Q: The target is single-stranded DNA-binding protein, with this sequence: MTDSTITVRGWLGADVQLRAAAGVPVASFRLACTPRRFNRRTETWSDGLTQWYTVSAWRGLADNCAASLRRGDPVVVHGRLEARTYVNANGVEVLSLEIDALHVGHDLSRGTTVFTRAPRSEPDTAASEAATPEAAA

The starting design is an 83-residue minibinder: DNNKPLSEKQFKRLKRELFKAMMKQLGGKLSEKDIRGKVSVLVSSKREGNSSQDVIDFLAGMVDKEDAKVLSKEFRKIFKKVQ

Here is the predicted structure of the unmutated complex.
Amino acid sequence: MTDSTITVRGWLGADVQLRAAAGVPVASFRLACTPRRFNRRTETWSDGLTQWYTVSAWRGLADNCAASLRRGDPVVVHGRLEARTYVNANGVEVLSLEIDALHVGHDLSRGTTVFTRAPRSEPDTAASEAATPEAAA
Amino acid sequence: DNNKPLSEKQFKRLKRELFKAMMKQLGGKLSEKDIRGKVSVLVSSKREGNSSQDVIDFLAGMVDKEDAKVLSKEFRKIFKKVQ
Repeated sequence: MTDSTITVRGWLGADVQLRAAAGVPVASFRLACTPRRFNRRTETWSDGLTQWYTVSAWRGLADNCAASLRRGDPVVVHGRLEARTYVNANGVEVLSLEIDALHVGHDLSRGTTVFTRAPRSEPDTAASEAATPEAAA
Repeated sequence: DNNKPLSEKQFKRLKRELFKAMMKQLGGKLSEKDIRGKVSVLVSSKREGNSSQDVIDFLAGMVDKEDAKVLSKEFRKIFKKVQ
């Protein structure tokens, strides 16, 4: 169990960065969330300060994020929240809000998407056809 | 484009001008709430120190290609005017 979990709705600030860490796929992206705040005095809604998160996704989720998400896409992210600090090139400590993602999806309250089922590499399907791949040569 | 930090007055002007441009182009397609949300994240991207072109690229991913072409031109004009 993580100490803290969070669900955040927002937009991708740039395209997903996909890399390998010790042979394991990891995807990273920046997520912008602007919470709505109700002003009780004026009885109006307004935007609060935009909060930026760095989202990390691993293994199959990483590949699916990289294949599915583009900059500007509206998404919902659920995962473990961690606050980390880094020393930047100028020697200054910088706070970073990071989400280790468990679930990521397009936010359908803000648009539509076309779902593609992940390919199955199940041995039963591929093995029953028992064909030597000739196109590789 | 110049990545100098903007003053708070410049950010307020930027937010207002970007909102006007987006309402003009997208007002018939998207609700005012959706447009305001997009403007807020675009202004915040600039506040994080991203270049004007980075903000335009972010915008281009949030809208249709034809709207992106029109708004990119308007955003470049607005960035020059505010800066």

A: All the structures and binding outcomes discussed here are computed rather than measured.

Q: The first step is E48I, in the binder's second helix. What happens?

A: Predicted affinity falls sharply. In the parent sequence, the best design so far, E48 forms a salt bridge with the target's R30 and rests against its W52. The isoleucine variant cannot be placed reliably on the target, plausibly because the charge that paired with the arginine is gone.

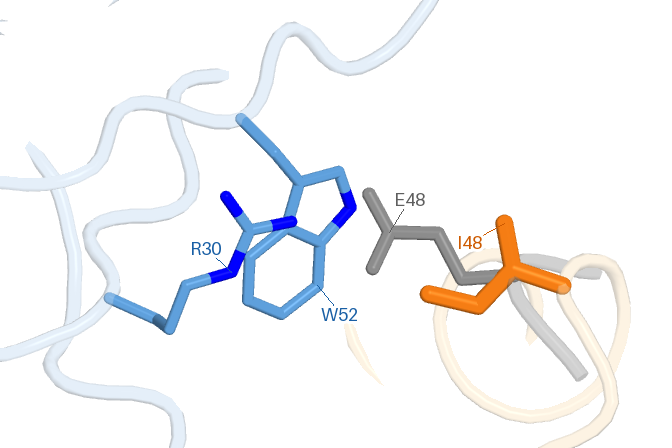
E48I is overlaid on the parent's pose near target R30 and W52, with the old side chain gray, the new one orange and the target's residues blue. Each close-up shows one of several predicted models, with close polar atoms joined by dashes; the discussion ignores those that don't recur across predictions.

Q: What about E48V at the same position?

A: This is also a far poorer predicted binder, with no dependable binding arrangement. Like isoleucine, valine is nonpolar and branches close to the backbone, so it cannot replace glutamate's salt bridge to target R30.

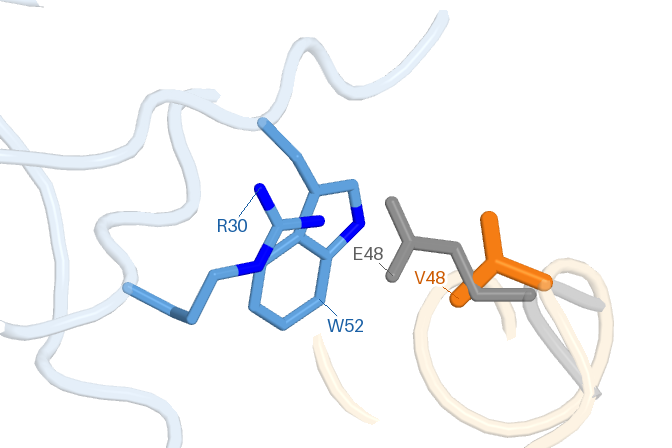
E48V is laid onto the parent's pose beside target R30 and W52.

Q: How does F58Y, in the third helix, fare?

A: Predicted affinity falls a long way. The binder's F58 nestles against target W11, L12, G13, W52 and G72, whereas the tyrosine variant has no convincing fit. Tyrosine adds only a hydroxyl, which suggests that this spot has little tolerance for extra length or polarity.

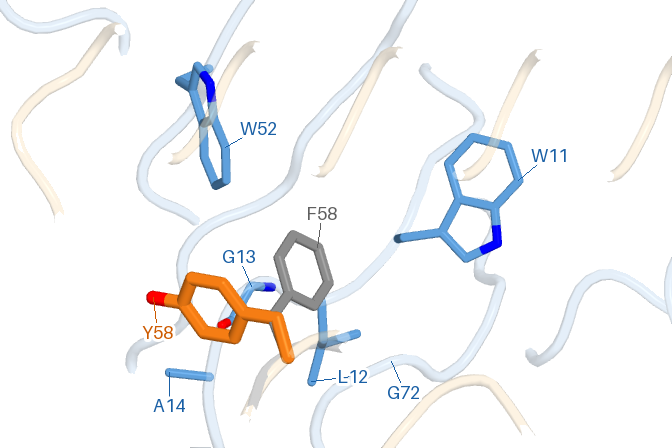
F58Y is superimposed on the parent's pose among target W11, L12, G13, A14, W52 and G72.

Q: And M62E, a turn further along that helix?

A: It makes a much poorer predicted binder. M62 lies against the target's W11 and G72, and with glutamate the binder's placement becomes uncertain. A likely reason is the cost of pulling a charged group out of water into a spot that suits a flexible, nonpolar side chain.

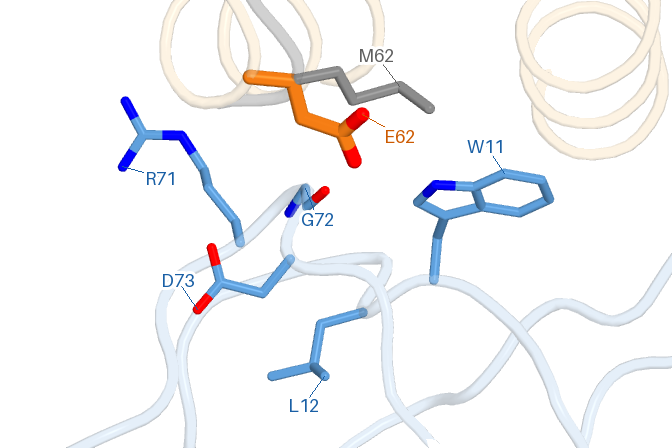
M62E is shown on the parent's pose with target W11, L12, R71, G72 and D73.

Q: Back in the second helix, what does E48Y do?

A: Predicted affinity falls steeply, and no trustworthy complex emerges. A tyrosine ring could in principle lie against target W52, but it offers no negative charge to target R30. Isoleucine, valine and tyrosine all lack that charge, so the salt bridge probably matters.

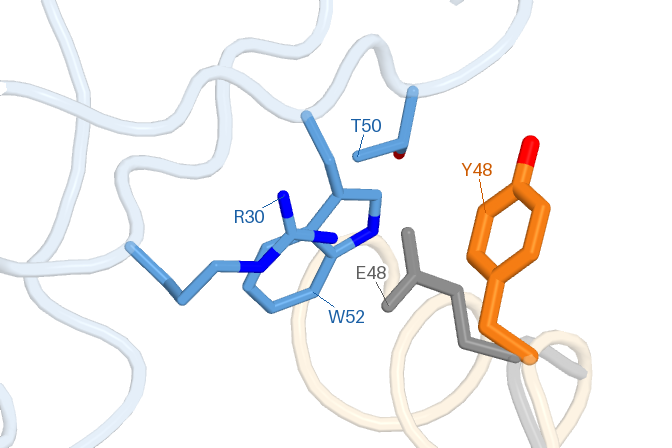
E48Y is overlaid on the parent's pose near target R30, T50 and W52.

Q: What comes of S44R, one turn earlier?

A: The variant is a far poorer predicted binder. The small S44 sits against target T50 and hydrogen-bonds to target W52. Arginine leaves the binding mode unresolved, perhaps because such a long, charged side chain cannot fit where the serine does.

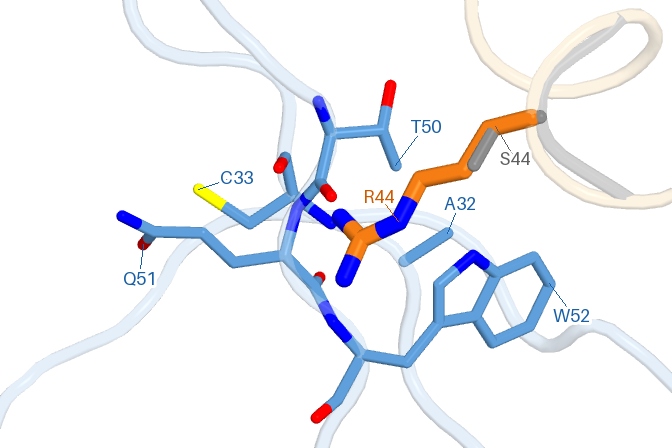
S44R is laid onto the parent's pose with target A32, C33, T50, Q51 and W52.

Q: The next step is K33D, also in the second helix. How does it compare?

A: Predicted affinity rises substantially. K33 has no lasting contact with the target, while D33 forms a salt bridge with the target's R36. Reversing the charge seems to turn an idle, possibly repulsive position into an attractive one. K33D joins the parent sequence.

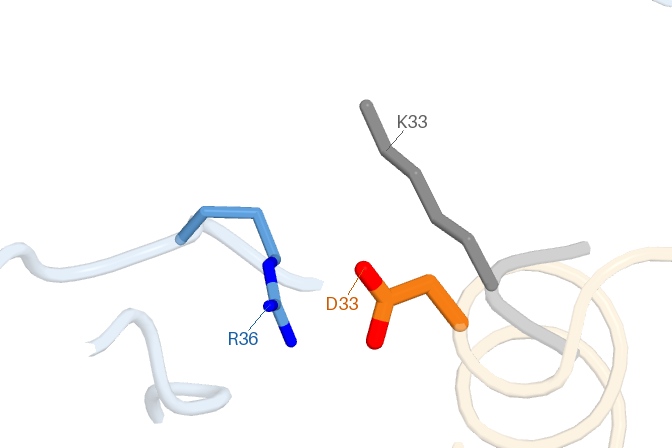
K33D is shown with target R36.

Q: With that in place, what is the effect of G37Y, a turn along the helix?

A: It gives a much poorer predicted binder. G37 only grazes target D47, whereas the tyrosine presses against target W11, T34 and R110. Meanwhile, the binder's V41 loses its packing against target W11 and A32. The bulky ring appears to gain its contacts at the expense of a more valuable fit nearby.

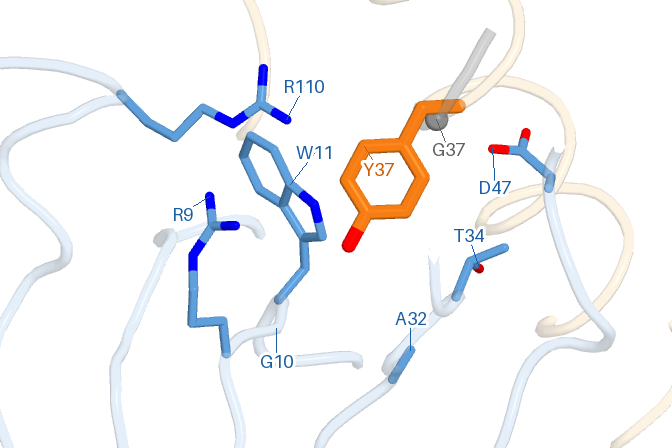
G37Y appears among target R9, G10, W11, A32, T34, D47 and R110.

Q: How about K38R, next door?

A: This is a better predicted binder. Both lysine and arginine lean on the target's W11, so the contacts alone do not explain the gain. Arginine's flat guanidinium group may lie more favorably against the tryptophan ring. The parent sequence now carries K33D and K38R.

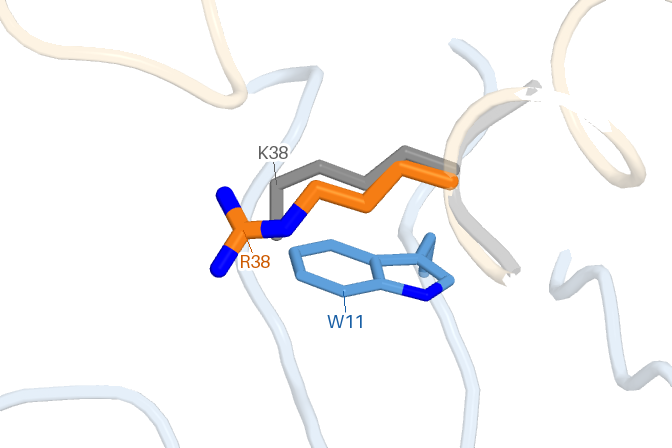
K38R is shown beside target W11.

Q: What does G61S do in the third helix?

A: Predicted affinity falls. G61 just brushes target R71, G72 and D73. Serine packs against that arginine and hydrogen-bonds to its backbone, and the binder's D54 gains a salt bridge to it too. However, packing is lost between binder S45 and target W52, binder D57 and target R71, and binder F58 and target W11. Those losses presumably outweigh the gains, and the glycine stays.

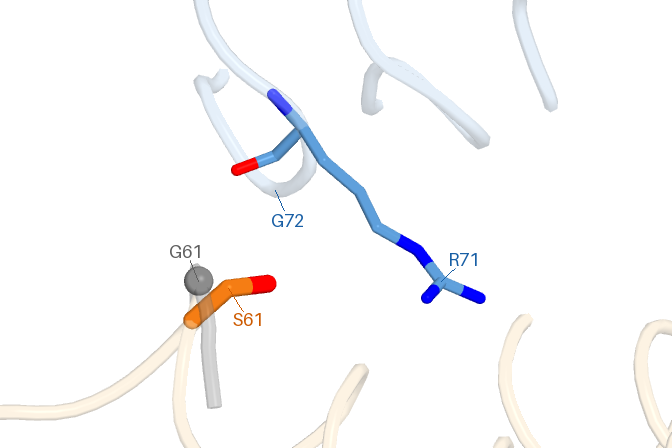
G61S is drawn with target R71 and G72.

Q: Returning to position 38, what happens with R38Y?

A: There is a large fall in predicted affinity. R38 rests on target W11, but the tyrosine variant has no reliable placement. Lysine and arginine both make that contact, so the position may need a flexible, positively charged side chain.

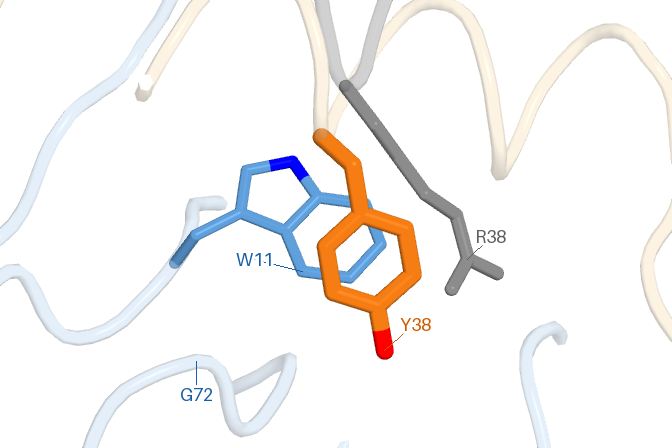
R38Y is shown near target W11 and G72.

Q: And S40A, in the same helix?

A: Predicted affinity is essentially unchanged. Serine's hydrogen bond to target D47 gives way to alanine's packing against target T34. Either the exchange is about even or neither contact contributes much. The parent sequence keeps S40.

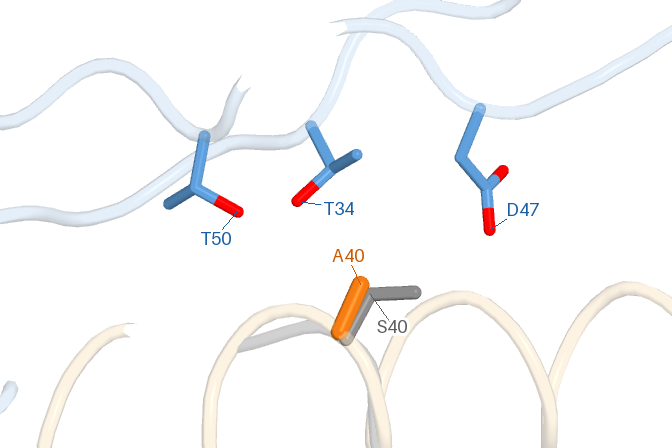
S40A appears with target T34, D47 and T50.

Q: What does the mutation G37E bring?

A: Predicted affinity rises. In the current parent, G37 has no persistent target contact, while glutamate hydrogen-bonds to target W11 and forms a salt bridge with target R110. Given the tyrosine result, the benefit probably comes from a slimmer side chain with complementary charge, rather than from simply filling space. G37E is carried forward with K33D and K38R.

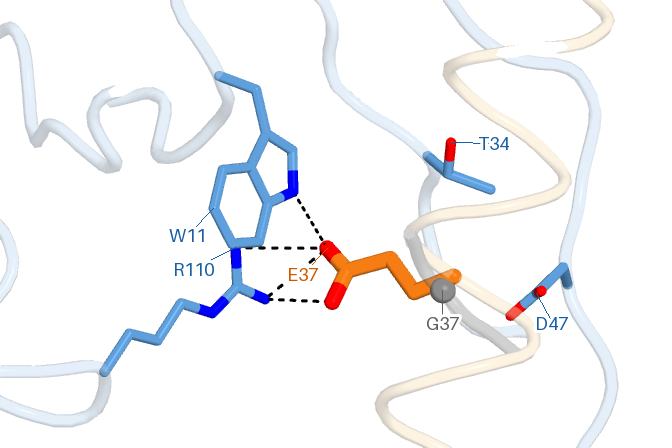
G37E is drawn among target W11, T34, D47 and R110.

Q: How does D57W, in the third helix, turn out?

A: It is neither a better nor a poorer predicted binder. D57 lies against target R71, and tryptophan keeps that packing while adding a hydrogen bond involving the backbone. The larger side chain brings no evident advantage and is not kept.

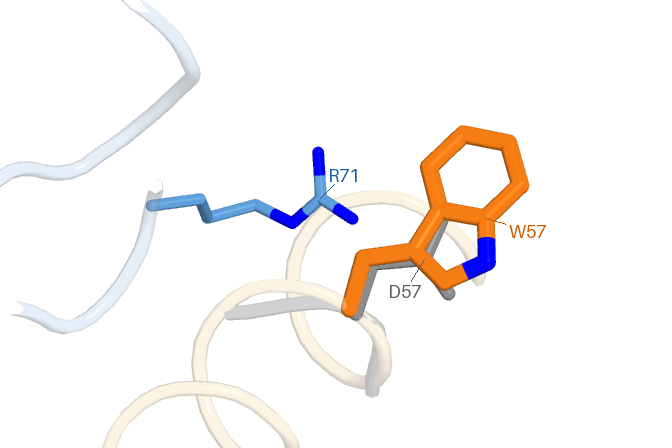
D57W is shown beside target R71.

Q: What about F58D at the neighboring position?

A: Predicted affinity falls drastically. In this parent, F58 packs against target W11, L12, G13, R71 and G72, and with aspartate no credible complex is predicted. A short, charged group is unlikely to replace the ring's broad nonpolar surface. Together with F58Y, this points to a site that disfavors polar groups.

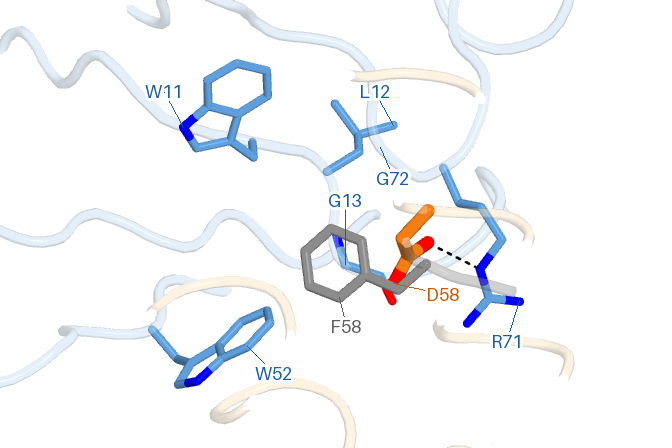
F58D is overlaid on the parent's pose among target W11, L12, G13, W52, R71 and G72.

Q: And if the mutation is D57L?

A: Predicted affinity holds about level. Leucine rests against target R71, as aspartate does. With acidic, aromatic and aliphatic side chains faring alike, this contact seems to depend little on chemistry. D57 stays in the parent sequence.

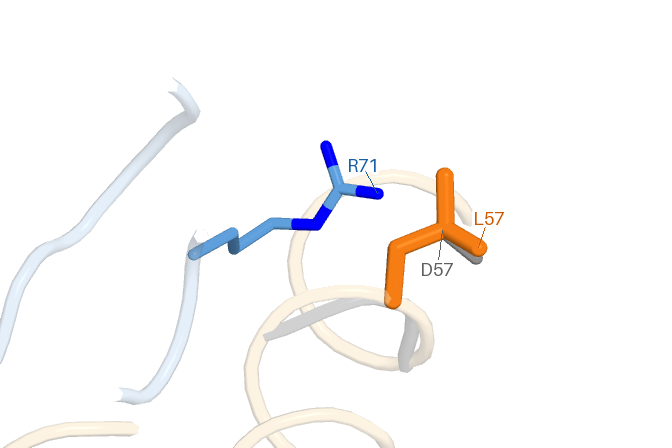
D57L is drawn next to target R71.

Q: In the second helix again, what follows from S44E?

A: It is a far poorer predicted binder. Glutamate still touches target T50 but lacks serine's hydrogen bond to target W52. The salt bridge between binder D33 and target R36 also disappears, suggesting that the longer side chain disturbs how the whole helix sits.

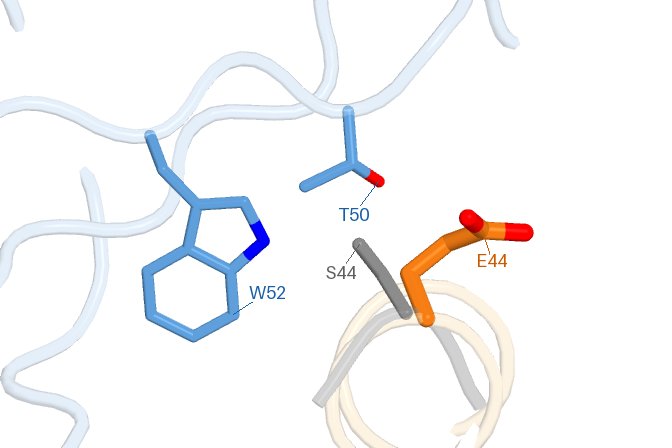
S44E is shown with target T50 and W52.

Q: How does S44T compare with the parent sequence?

A: Predicted affinity falls markedly. Threonine keeps both the packing against target T50 and the hydrogen bond to target W52, so the contacts do not account for the result. Its extra methyl group may crowd the site or suit the helix less well.

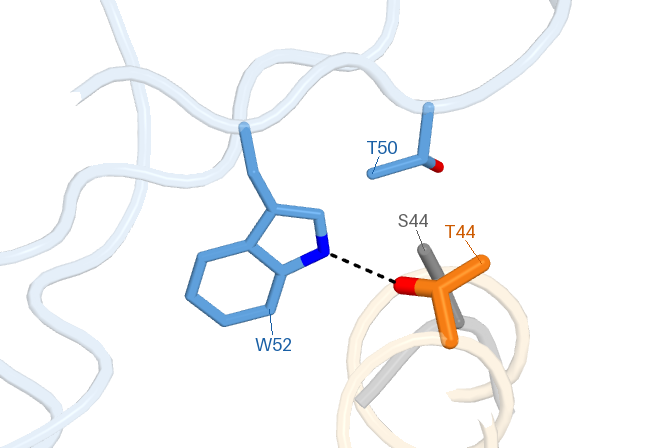
S44T appears beside target T50 and W52.

Q: Which design comes out best overall?

A: The one carrying K33D, G37E and K38R. It is a far better predicted binder than the starting design, and its interface is modelled with confidence. Its sequence is: DNNKPLSEKQFKRLKRELFKAMMKQLGGKLSEDDIRERVSVLVSSKREGNSSQDVIDFLAGMVDKEDAKVLSKEFRKIFKKVQ

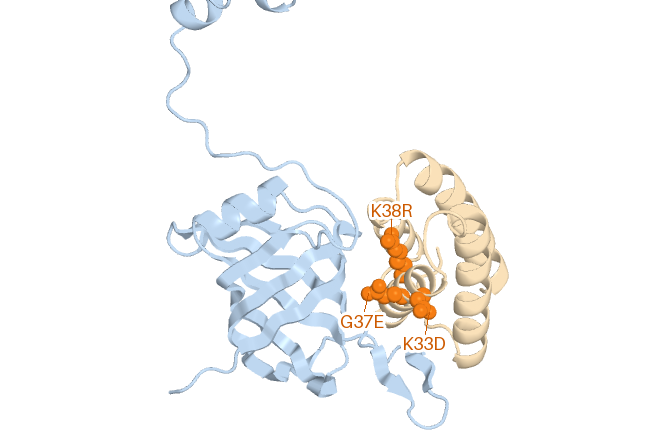
The whole final complex is shown with the target pale blue, the binder pale orange and the side chains that differ from the start as orange spheres.

Q: So what does this target want from a binder?

A: The predictions favor nonpolar packing around the target's W11, supplied by binder V41, F58 and M62, with phenylalanine specifically at 58. Binder position 38 meets the same tryptophan and does best with arginine. They also favor acidic side chains facing target arginines: binder D33 with target R36, binder E37 with target R110, and binder E48 with target R30. Beside target W52, where binder S45 also rests, position 44 is best served by a small, hydrogen-bonding serine. Binder positions 40 and 57 tolerate the substitutions tried.

On the binder, the predictions argue against polar groups at 58, a negative charge at 62, losing the charge at 48, tyrosine at 37 or 38, and enlarging S44 or G61. They favor new contacts that complement the target's chemistry while leaving the existing packing around its tryptophans in place.